Q: The target is a cupin type-2 domain-containing protein from Alphaproteobacteria: MLKPVRRLIAAHNAEGQSYIQEDRDAPNVTNTGGIDGYPWTELWAVDSVPADNSGNFDAADRPIKLQPPERGNVFRIVDIPPDTLRFGDNVDQSPDTSAVAGDDAYAAGAGSRHPGFHKTRSVDYAIILDGEIVAMMDVGETVMRAGDVLIQRGTNHAWSNRTDKACRIAFVLIDAEEL

The starting antibody Fv, numbered sequentially along each chain, is: VH: EVQLQQSGPELVKPGASVKMSCKASGYTFTRFAIHWVKQKPGQGLEWIGYIDALTGITKYNEKFKGKATLTSDKSSSTAYMELSSLTSEDSAVYYCARGFLFAYWGQGTLVTVSA VL: DIVMTQSPATLSVTPGDRVSLSCRASQSISSSLHWYRQKSHESPRLLIKYASKLASGIPSRFSGSGSGSDFTLSINSVEPEDVGVYYCQNSYSDPLTFGSGTKLEIK

Structure prediction before any mutation:
Amino acid sequence: MLKPVRRLIAAHNAEGQSYIQEDRDAPNVTNTGGIDGYPWTELWAVDSVPADNSGNFDAADRPIKLQPPERGNVFRIVDIPPDTLRFGDNVDQSPDTSAVAGDDAYAAGAGSRHPGFHKTRSVDYAIILDGEIVAMMDVGETVMRAGDVLIQRGTNHAWSNRTDKACRIAFVLIDAEEL
Amino acid sequence: EVQLQQSGPELVKPGASVKMSCKASGYTFTRFAIHWVKQKPGQGLEWIGYIDALTGITKYNEKFKGKATLTSDKSSSTAYMELSSLTSEDSAVYYCARGFLFAYWGQGTLVTVSA
Amino acid sequence: DIVMTQSPATLSVTPGDRVSLSCRASQSISSSLHWYRQKSHESPRLLIKYASKLASGIPSRFSGSGSGSDFTLSINSVEPEDVGVYYCQNSYSDPLTFGSGTKLEIK
Repeated sequence: MLKPVRRLIAAHNAEGQSYIQEDRDAPNVTNTGGIDGYPWTELWAVDSVPADNSGNFDAADRPIKLQPPERGNVFRIVDIPPDTLRFGDNVDQSPDTSAVAGDDAYAAGAGSRHPGFHKTRSVDYAIILDGEIVAMMDVGETVMRAGDVLIQRGTNHAWSNRTDKACRIAFVLIDAEEL
Repeated sequence: EVQLQQSGPELVKPGASVKMSCKASGYTFTRFAIHWVKQKPGQGLEWIGYIDALTGITKYNEKFKGKATLTSDKSSSTAYMELSSLTSEDSAVYYCARGFLFAYWGQGTLVTVSA
Repeated sequence: DIVMTQSPATLSVTPGDRVSLSCRASQSISSSLHWYRQKSHESPRLLIKYASKLASGIPSRFSGSGSGSDFTLSINSVEPEDVGVYYCQNSYSDPLTFGSGTKLEIK
């Protein structure tokens, strides 16, 4: 189990000066798929571009949805556990999507080689922060390690963790036009 | 404990269609995909496609699009494959297999296409 | 499609022999290669996943090695029950493809 994500929020005080409004373990964490070792940490969400920086609300305090807000974006960190934890010893169980809104991403994507294939109508920036994972496409796959970056352009894909340790990935999903 | 029981052998004429079944037991049917694999006599294995038992979503090998149609019935825990416009090239044993690493297989259904 | 080439086509052995079966992919497939054994009149059985990891319930006399485009299945002491056809299978790209098989038989 990896350490909790530290989230800092910089904001404006009553005088319009910048200050650190929050510095804590990120509060919006959900273990998905009925698995204690599969936390999704929602860090921020933007409902419009240009973003609305007014108010003092926590934009990540909302039900988890796989897709980003329409015309917006979402920023999250996911600790992806070993495939055997997600899909059983033979990597053969279909994913449990009941805890995550917007499960039509699995209906929109499909793959013959792994149960986790999905796609979203978004541009995704995926940054590996810790560990190792395989990024699978319809054609081919590649191993990614800490510091590696993948740009997903609405592409069908799966994340396959073939190690015995969790892989921590930062995701920014940006709403995109349908292809 | 996990079992995939396939329907019996089929003797059919060219141009006809055949529908075979794969009945699952010993596990929660909707938690696993069912794959289908072709094996011609004395030859190797060819992947046909799969069906997600929960959603009904299918994926096909391009070679079998238009030839094979995959369906399933959650209430009976049964997956089906229909082969259309049969020719002698379709004579084979057809297997169903559970999961994406093919850990459990049915016993196979022999299809013989004979004029 | 990725072509999987297996050699030899047939291997005749004596019980207790150490044997190696070869599988070559037409392009690099990293370690996304699985091995199955099919006994006469039976369904295939998964032996090795991801080139080198034993499937559940498979005896330790089986081992797998390789990455990229060249893979080997080894049996360190063949038993009579190991008779059958061995298939390698690509899971690197759609569609999934199998090799043509290596038949293992006892002299």

A: All structures and binding effects here are computed predictions, not measurements.

Q: Do heavy-chain I57M and light-chain Y50E hurt binding?

A: Yes, predicted binding falls sharply. Originally I57 rests against target A107 and Y50 against target R162. Glutamate might seem a natural partner for arginine, but no reliable complex emerges, so the new contacts are unknown.

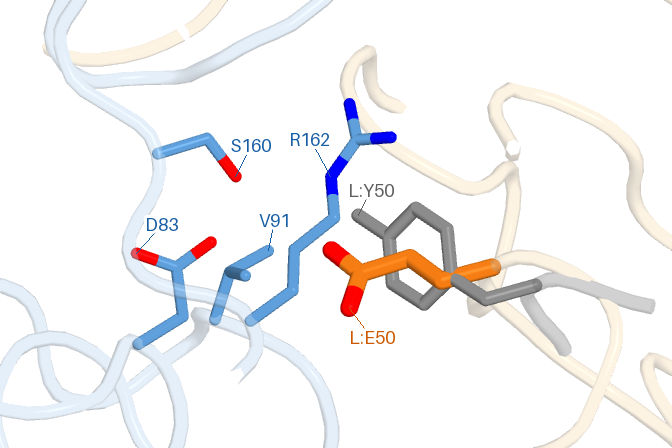
Light-chain Y50E near target V91 and R162, with the old side chain gray, the new one orange and target residues blue. Here and below, any dashes link polar atoms that lie close in one sampled model; the description keeps to bonds found in a majority of the models.

Q: How does binding shift with heavy-chain R31K and light-chain Y92F?

A: It shifts upward in the prediction, and this candidate becomes the template. K31 gives up a hydrogen bond to target Q93 but adds one to target S94. F92 loses the bond to target E141's backbone while still lying against G140 and E141, suggesting that the hydroxyl is dispensable. Neither substitution can be credited alone.

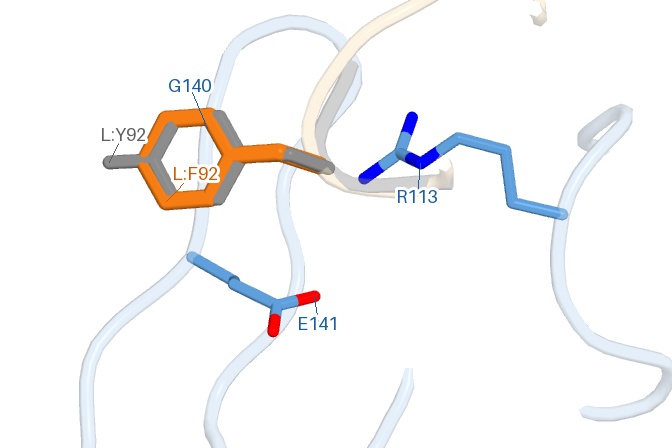
Light-chain Y92F beside target R113, G140 and E141.

Q: How does heavy-chain I57S and L101F with light-chain D94N rank against the template?

A: Far below it in predicted binding, with no dependable pose. In the template, I57 and L101 touch target A107 and V91, while D94 hydrogen-bonds to target S112 and forms a salt bridge with R113. Neutral asparagine cannot keep that bridge, which may contribute.

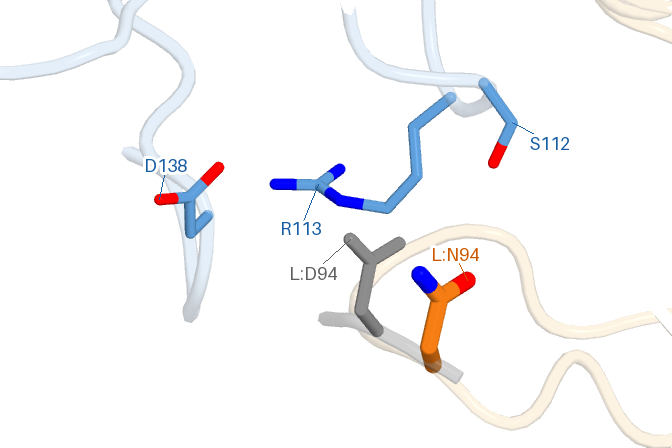
Light-chain D94N near target S112, R113 and D138.

Q: What is the expected effect of heavy-chain T55S with light-chain F92Y and S93L?

A: Binding is expected to diminish greatly, and the antibody finds no convincing placement. T55 has no steady contact to lose, and the starting design accommodates Y92. That casts some suspicion on leucine, which lacks the hydroxyl S93 offers to target G140's backbone.

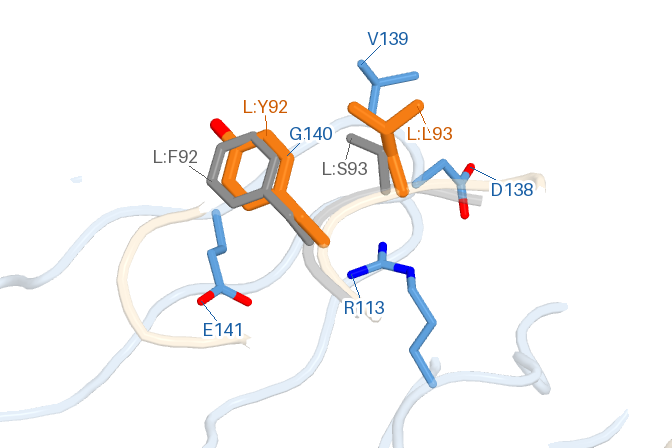
Light-chain F92Y and S93L beside target V139, G140 and E141.

Q: Are heavy-chain F102Y and light-chain S91N expected to increase affinity?

A: Yes, an increase is expected, and both enter the template. Position 91 trades a backbone hydrogen bond to target R113 for packing against it, while position 102 makes no steady contact either way. The pose shifts: heavy-chain H35 gains a bond to target S112's backbone and heavy-chain F32 moves from target Q93 to P115, as heavy-chain K31 releases target S94. The benefit may come from this reseating.

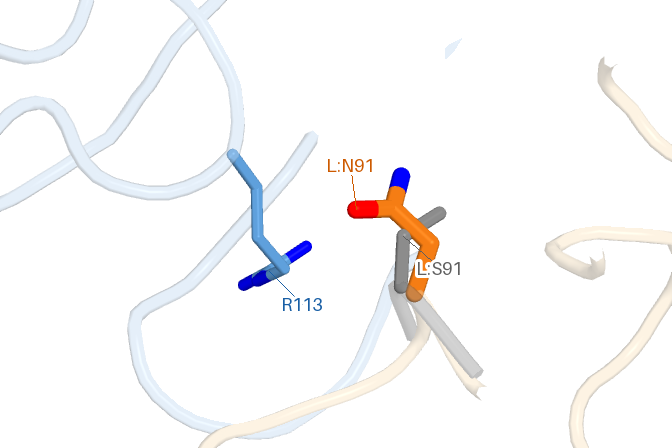
Light-chain S91N beside target R113.

Q: Would I regret ordering heavy-chain L54I and I57W?

A: Probably, since predicted binding gets worse. Neither residue at 54 holds the target steadily. Tryptophan leans on target A108, which I57 only grazes, so the added contact doesn't explain the decline.

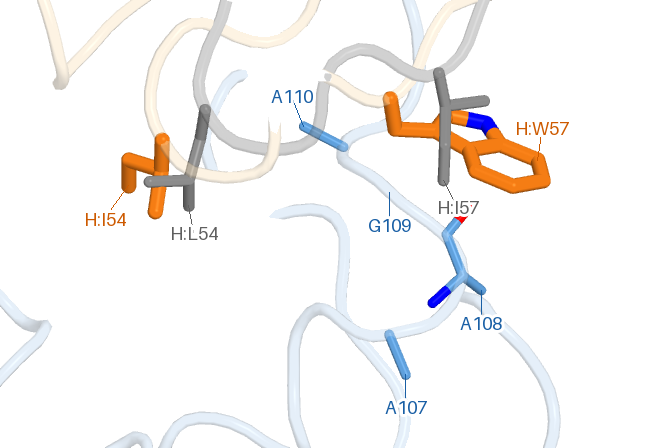
Heavy-chain I57W and L54I near target A107 to A110.

Q: Do heavy-chain K31R and L54K with light-chain S93Q hurt binding?

A: No, they are predicted to help, and this becomes the template. In CDR-H1, R31 bonds to target R86's backbone, where lysine only brushes the surface. In CDR-H2, K54 packs against target Y106 and bonds to its backbone, where leucine has no steady partner. Light-chain Q93 keeps serine's contact with target V139. Long hydrogen-bond donors plausibly suit these backbone carbonyls, though the substitutions share the credit.

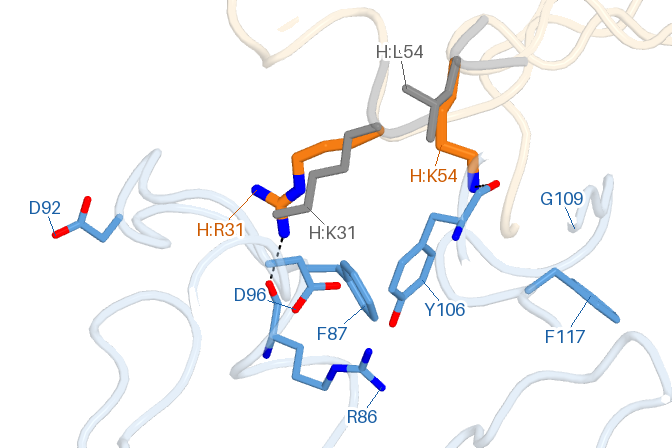
Heavy-chain K31R and L54K near target R86 and Y106.

Q: Which way does binding move with heavy-chain G99F and light-chain A55D?

A: Downward, by prediction. Glycine scarcely reaches target S112, whereas F99 lies along S112 to P115. Position 55 stays out of steady contact. Heavy-chain K54 leaves target Y106 for a salt bridge with D103, and heavy-chain I57 loses target A110, so the bulky ring may unsettle CDR-H2.

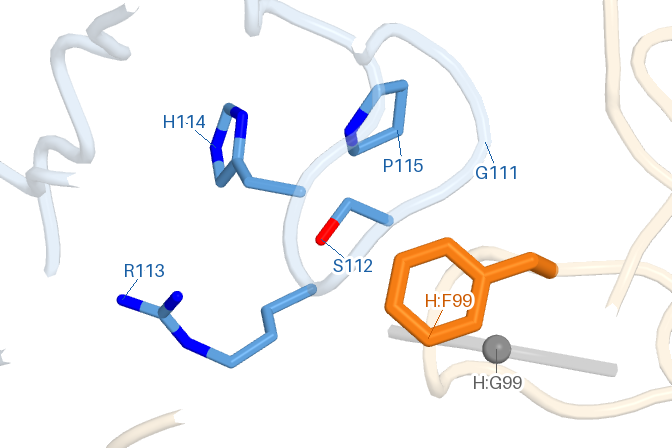
Heavy-chain G99F beside target G111 to P115.

Q: Where does heavy-chain Y50W with light-chain S32N and N91H rank?

A: Far below the template, as modelled. The pose shifts, and heavy-chain 50 leaves target G111 and S112 for R113. Light-chain 32 swaps its bond to target E141 for one to R162's backbone, and H91 loses R113. Heavy-chain H35 also releases target S112, suggesting that the larger side chains fit this loop poorly.

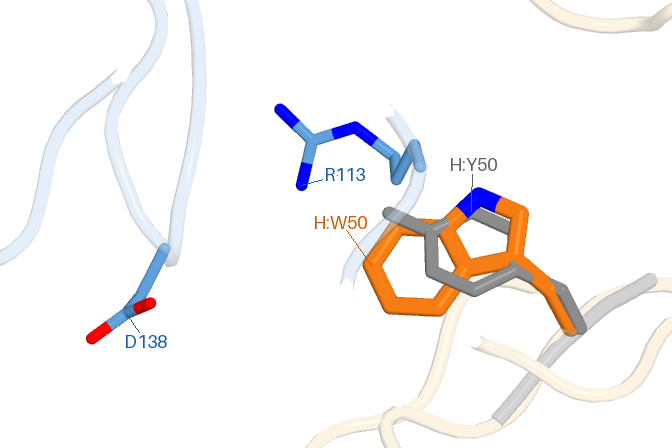
Heavy-chain Y50W near target R113 and D138, with the old binder laid onto the new pose.

Q: What should I expect from heavy-chain R31K and Y104R with light-chain L96S?

A: Much weaker predicted binding, in a shifted pose. R104 loses tyrosine's hydrogen bond to target D89 despite its complementary charge, and little S96 loses leucine's packing against target R113. K31 exchanges target R86 for Q93 and S94. Lysine appears there in earlier templates, so the other losses may matter more.

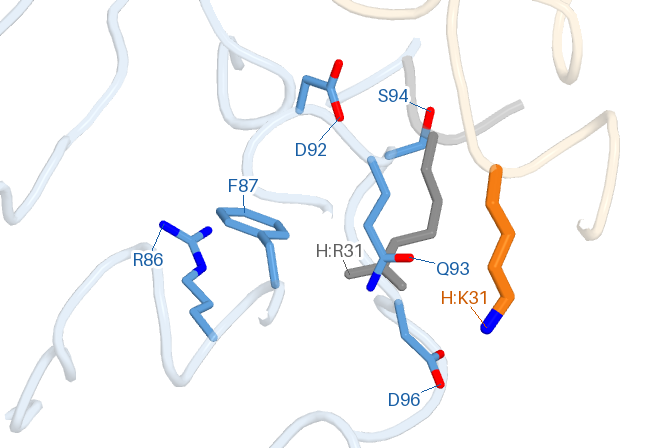
Heavy-chain R31K near target R86, Q93 and S94.

Q: Should heavy-chain F100L and light-chain D94E raise affinity?

A: No, a large decrease is expected, with no trustworthy pose. The template's F100, in CDR-H3, nestles among target D83, F87, H114 and P115, and D94 bonds to target S112. Leucine keeps the hydrophobicity and glutamate the charge, so shape and reach may matter at one or both sites.

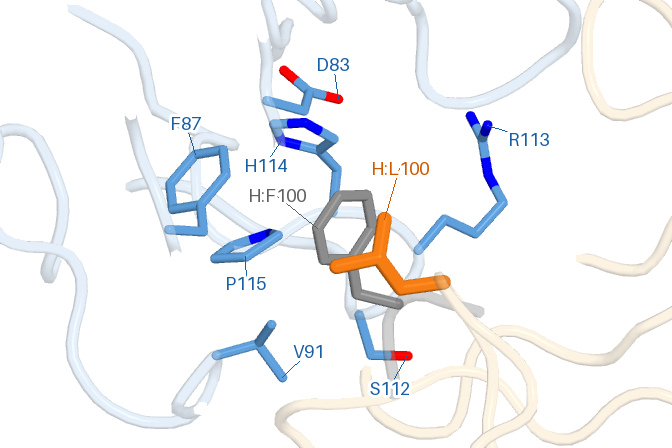
Heavy-chain F100L among target D83, F87, H114 and P115.

Q: Would ordering heavy-chain F100T and light-chain N91S be a mistake?

A: Probably, as predicted binding is far worse. In a shifted pose, T100 bonds to target V91's backbone and touches R113 and H114, but loses D83, F87 and P115. S91 only skims target R113. Threonine seems too small to replace the ring, although the return to serine may also cost something.

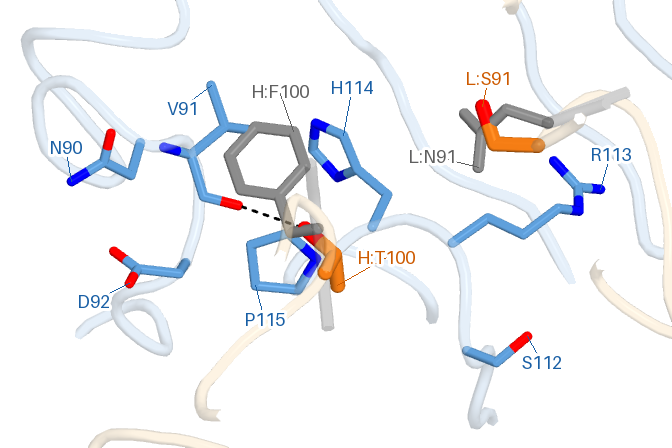
Heavy-chain F100T and light-chain N91S near target V91, R113 and H114.

Q: Do heavy-chain Y50E and I57L harm binding?

A: Yes, it is predicted to weaken. E50 gains hydrogen bonds to target S112 but loses tyrosine's packing on G111. L57 loses target A110 and merely brushes A108, while heavy-chain K54 lets go of target Y106. The new bonds apparently cannot repay the lost fit.

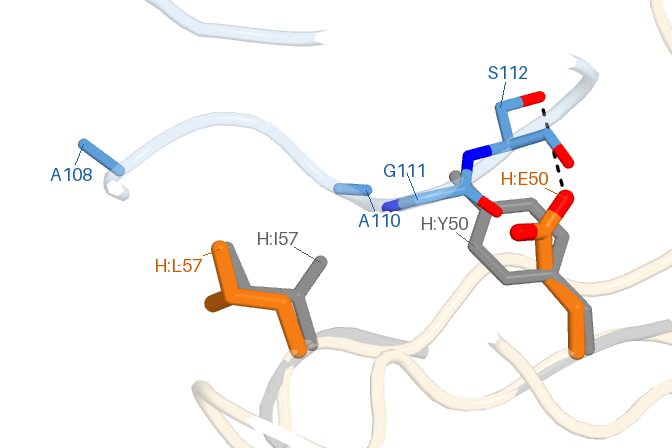
Heavy-chain Y50E and I57L near target A108, A110, G111 and S112.

Q: How does binding respond to light-chain Y50V, N91L and L96V?

A: It drops steeply in the prediction, and the antibody docks differently. V50 moves from target R162 to T163 and D164. Positions 91 and 96 both leave target R113, with L91 bonding through its backbone to R162. Packing around the two arginines may help hold the template's orientation.

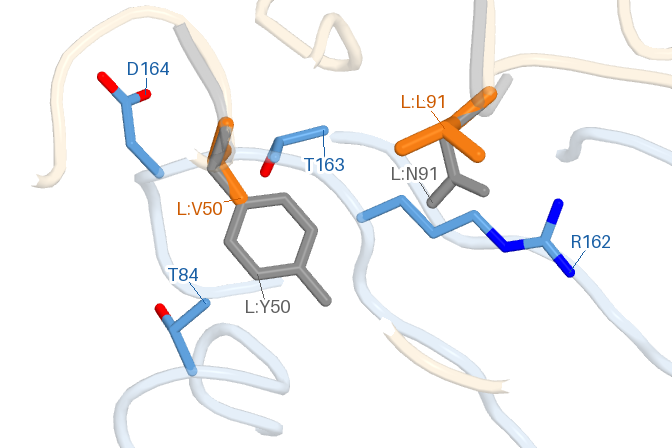
Light-chain Y50V and N91L near target R162, T163 and D164, with the old binder laid onto the new pose.

Q: How do heavy-chain Y50N and light-chain Y50Q compare with the template?

A: They rank far below it in predicted binding. N50 replaces packing on target G111 and S112 with a bond to G111's backbone, and Q50 hardly reaches target R162. Heavy-chain K54 and K59 gain salt bridges to target D103 and D138, but these seem poor compensation for two aromatic faces and K54's hold on target Y106.

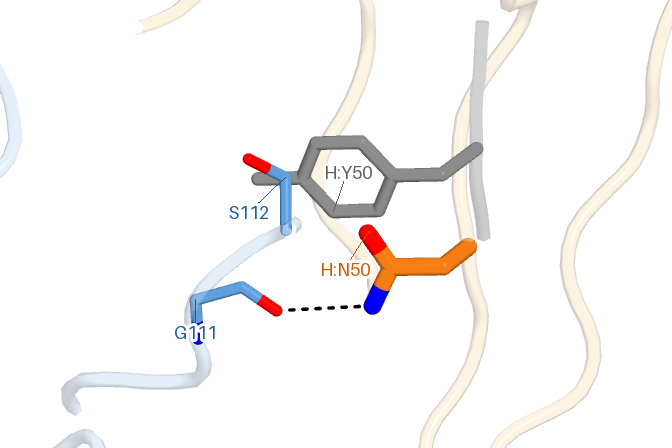
Heavy-chain Y50N beside target G111 and S112.

Q: Which design is best overall?

A: The seventh candidate, predicted to bind far better than the start, with a moderately confident interface. It carries heavy-chain L54K and F102Y and light-chain S91N, Y92F and S93Q, with heavy-chain R31 restored: VH: EVQLQQSGPELVKPGASVKMSCKASGYTFTRFAIHWVKQKPGQGLEWIGYIDAKTGITKYNEKFKGKATLTSDKSSSTAYMELSSLTSEDSAVYYCARGFLYAYWGQGTLVTVSA VL: DIVMTQSPATLSVTPGDRVSLSCRASQSISSSLHWYRQKSHESPRLLIKYASKLASGIPSRFSGSGSGSDFTLSINSVEPEDVGVYYCQNNFQDPLTFGSGTKLEIK

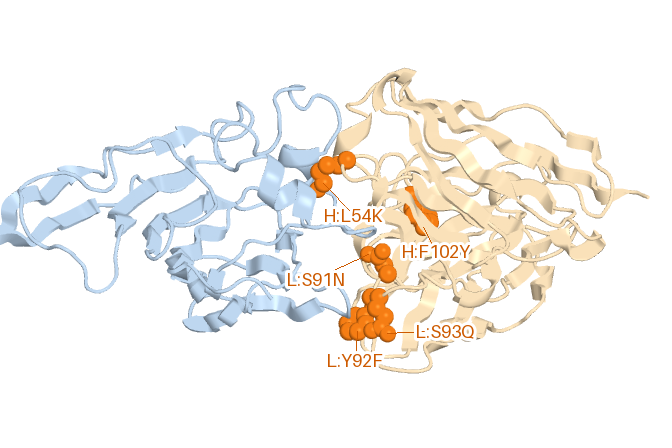
The final complex, with the target pale blue, the binder pale orange and side chains that differ from the start as orange spheres.

Q: What does this target want from a binder?

A: The predictions favor a close fit around the target's G111 to P115 loop. The heavy chain supplies aromatic F100, Y50 and F32, plus H35 as a hydrogen-bond partner. The light chain supplies short, acidic D94 at target S112, with N91 and L96 against target R113.

Around that core, they favor light-chain Y50 against target R162, light-chain F92 over target G140 and E141, and heavy-chain Y104 bonding to target D89. Long donors at heavy-chain 31 and 54 reach the backbone of target R86 and Y106.

They disfavor shrinking heavy-chain F100, replacing either Y50, heavy-chain I57 or light-chain D94, and adding bulk at heavy-chain G99. Extra polar bonds do not appear to make up for lost packing. Since every candidate combines substitutions, each single-position preference remains an inference.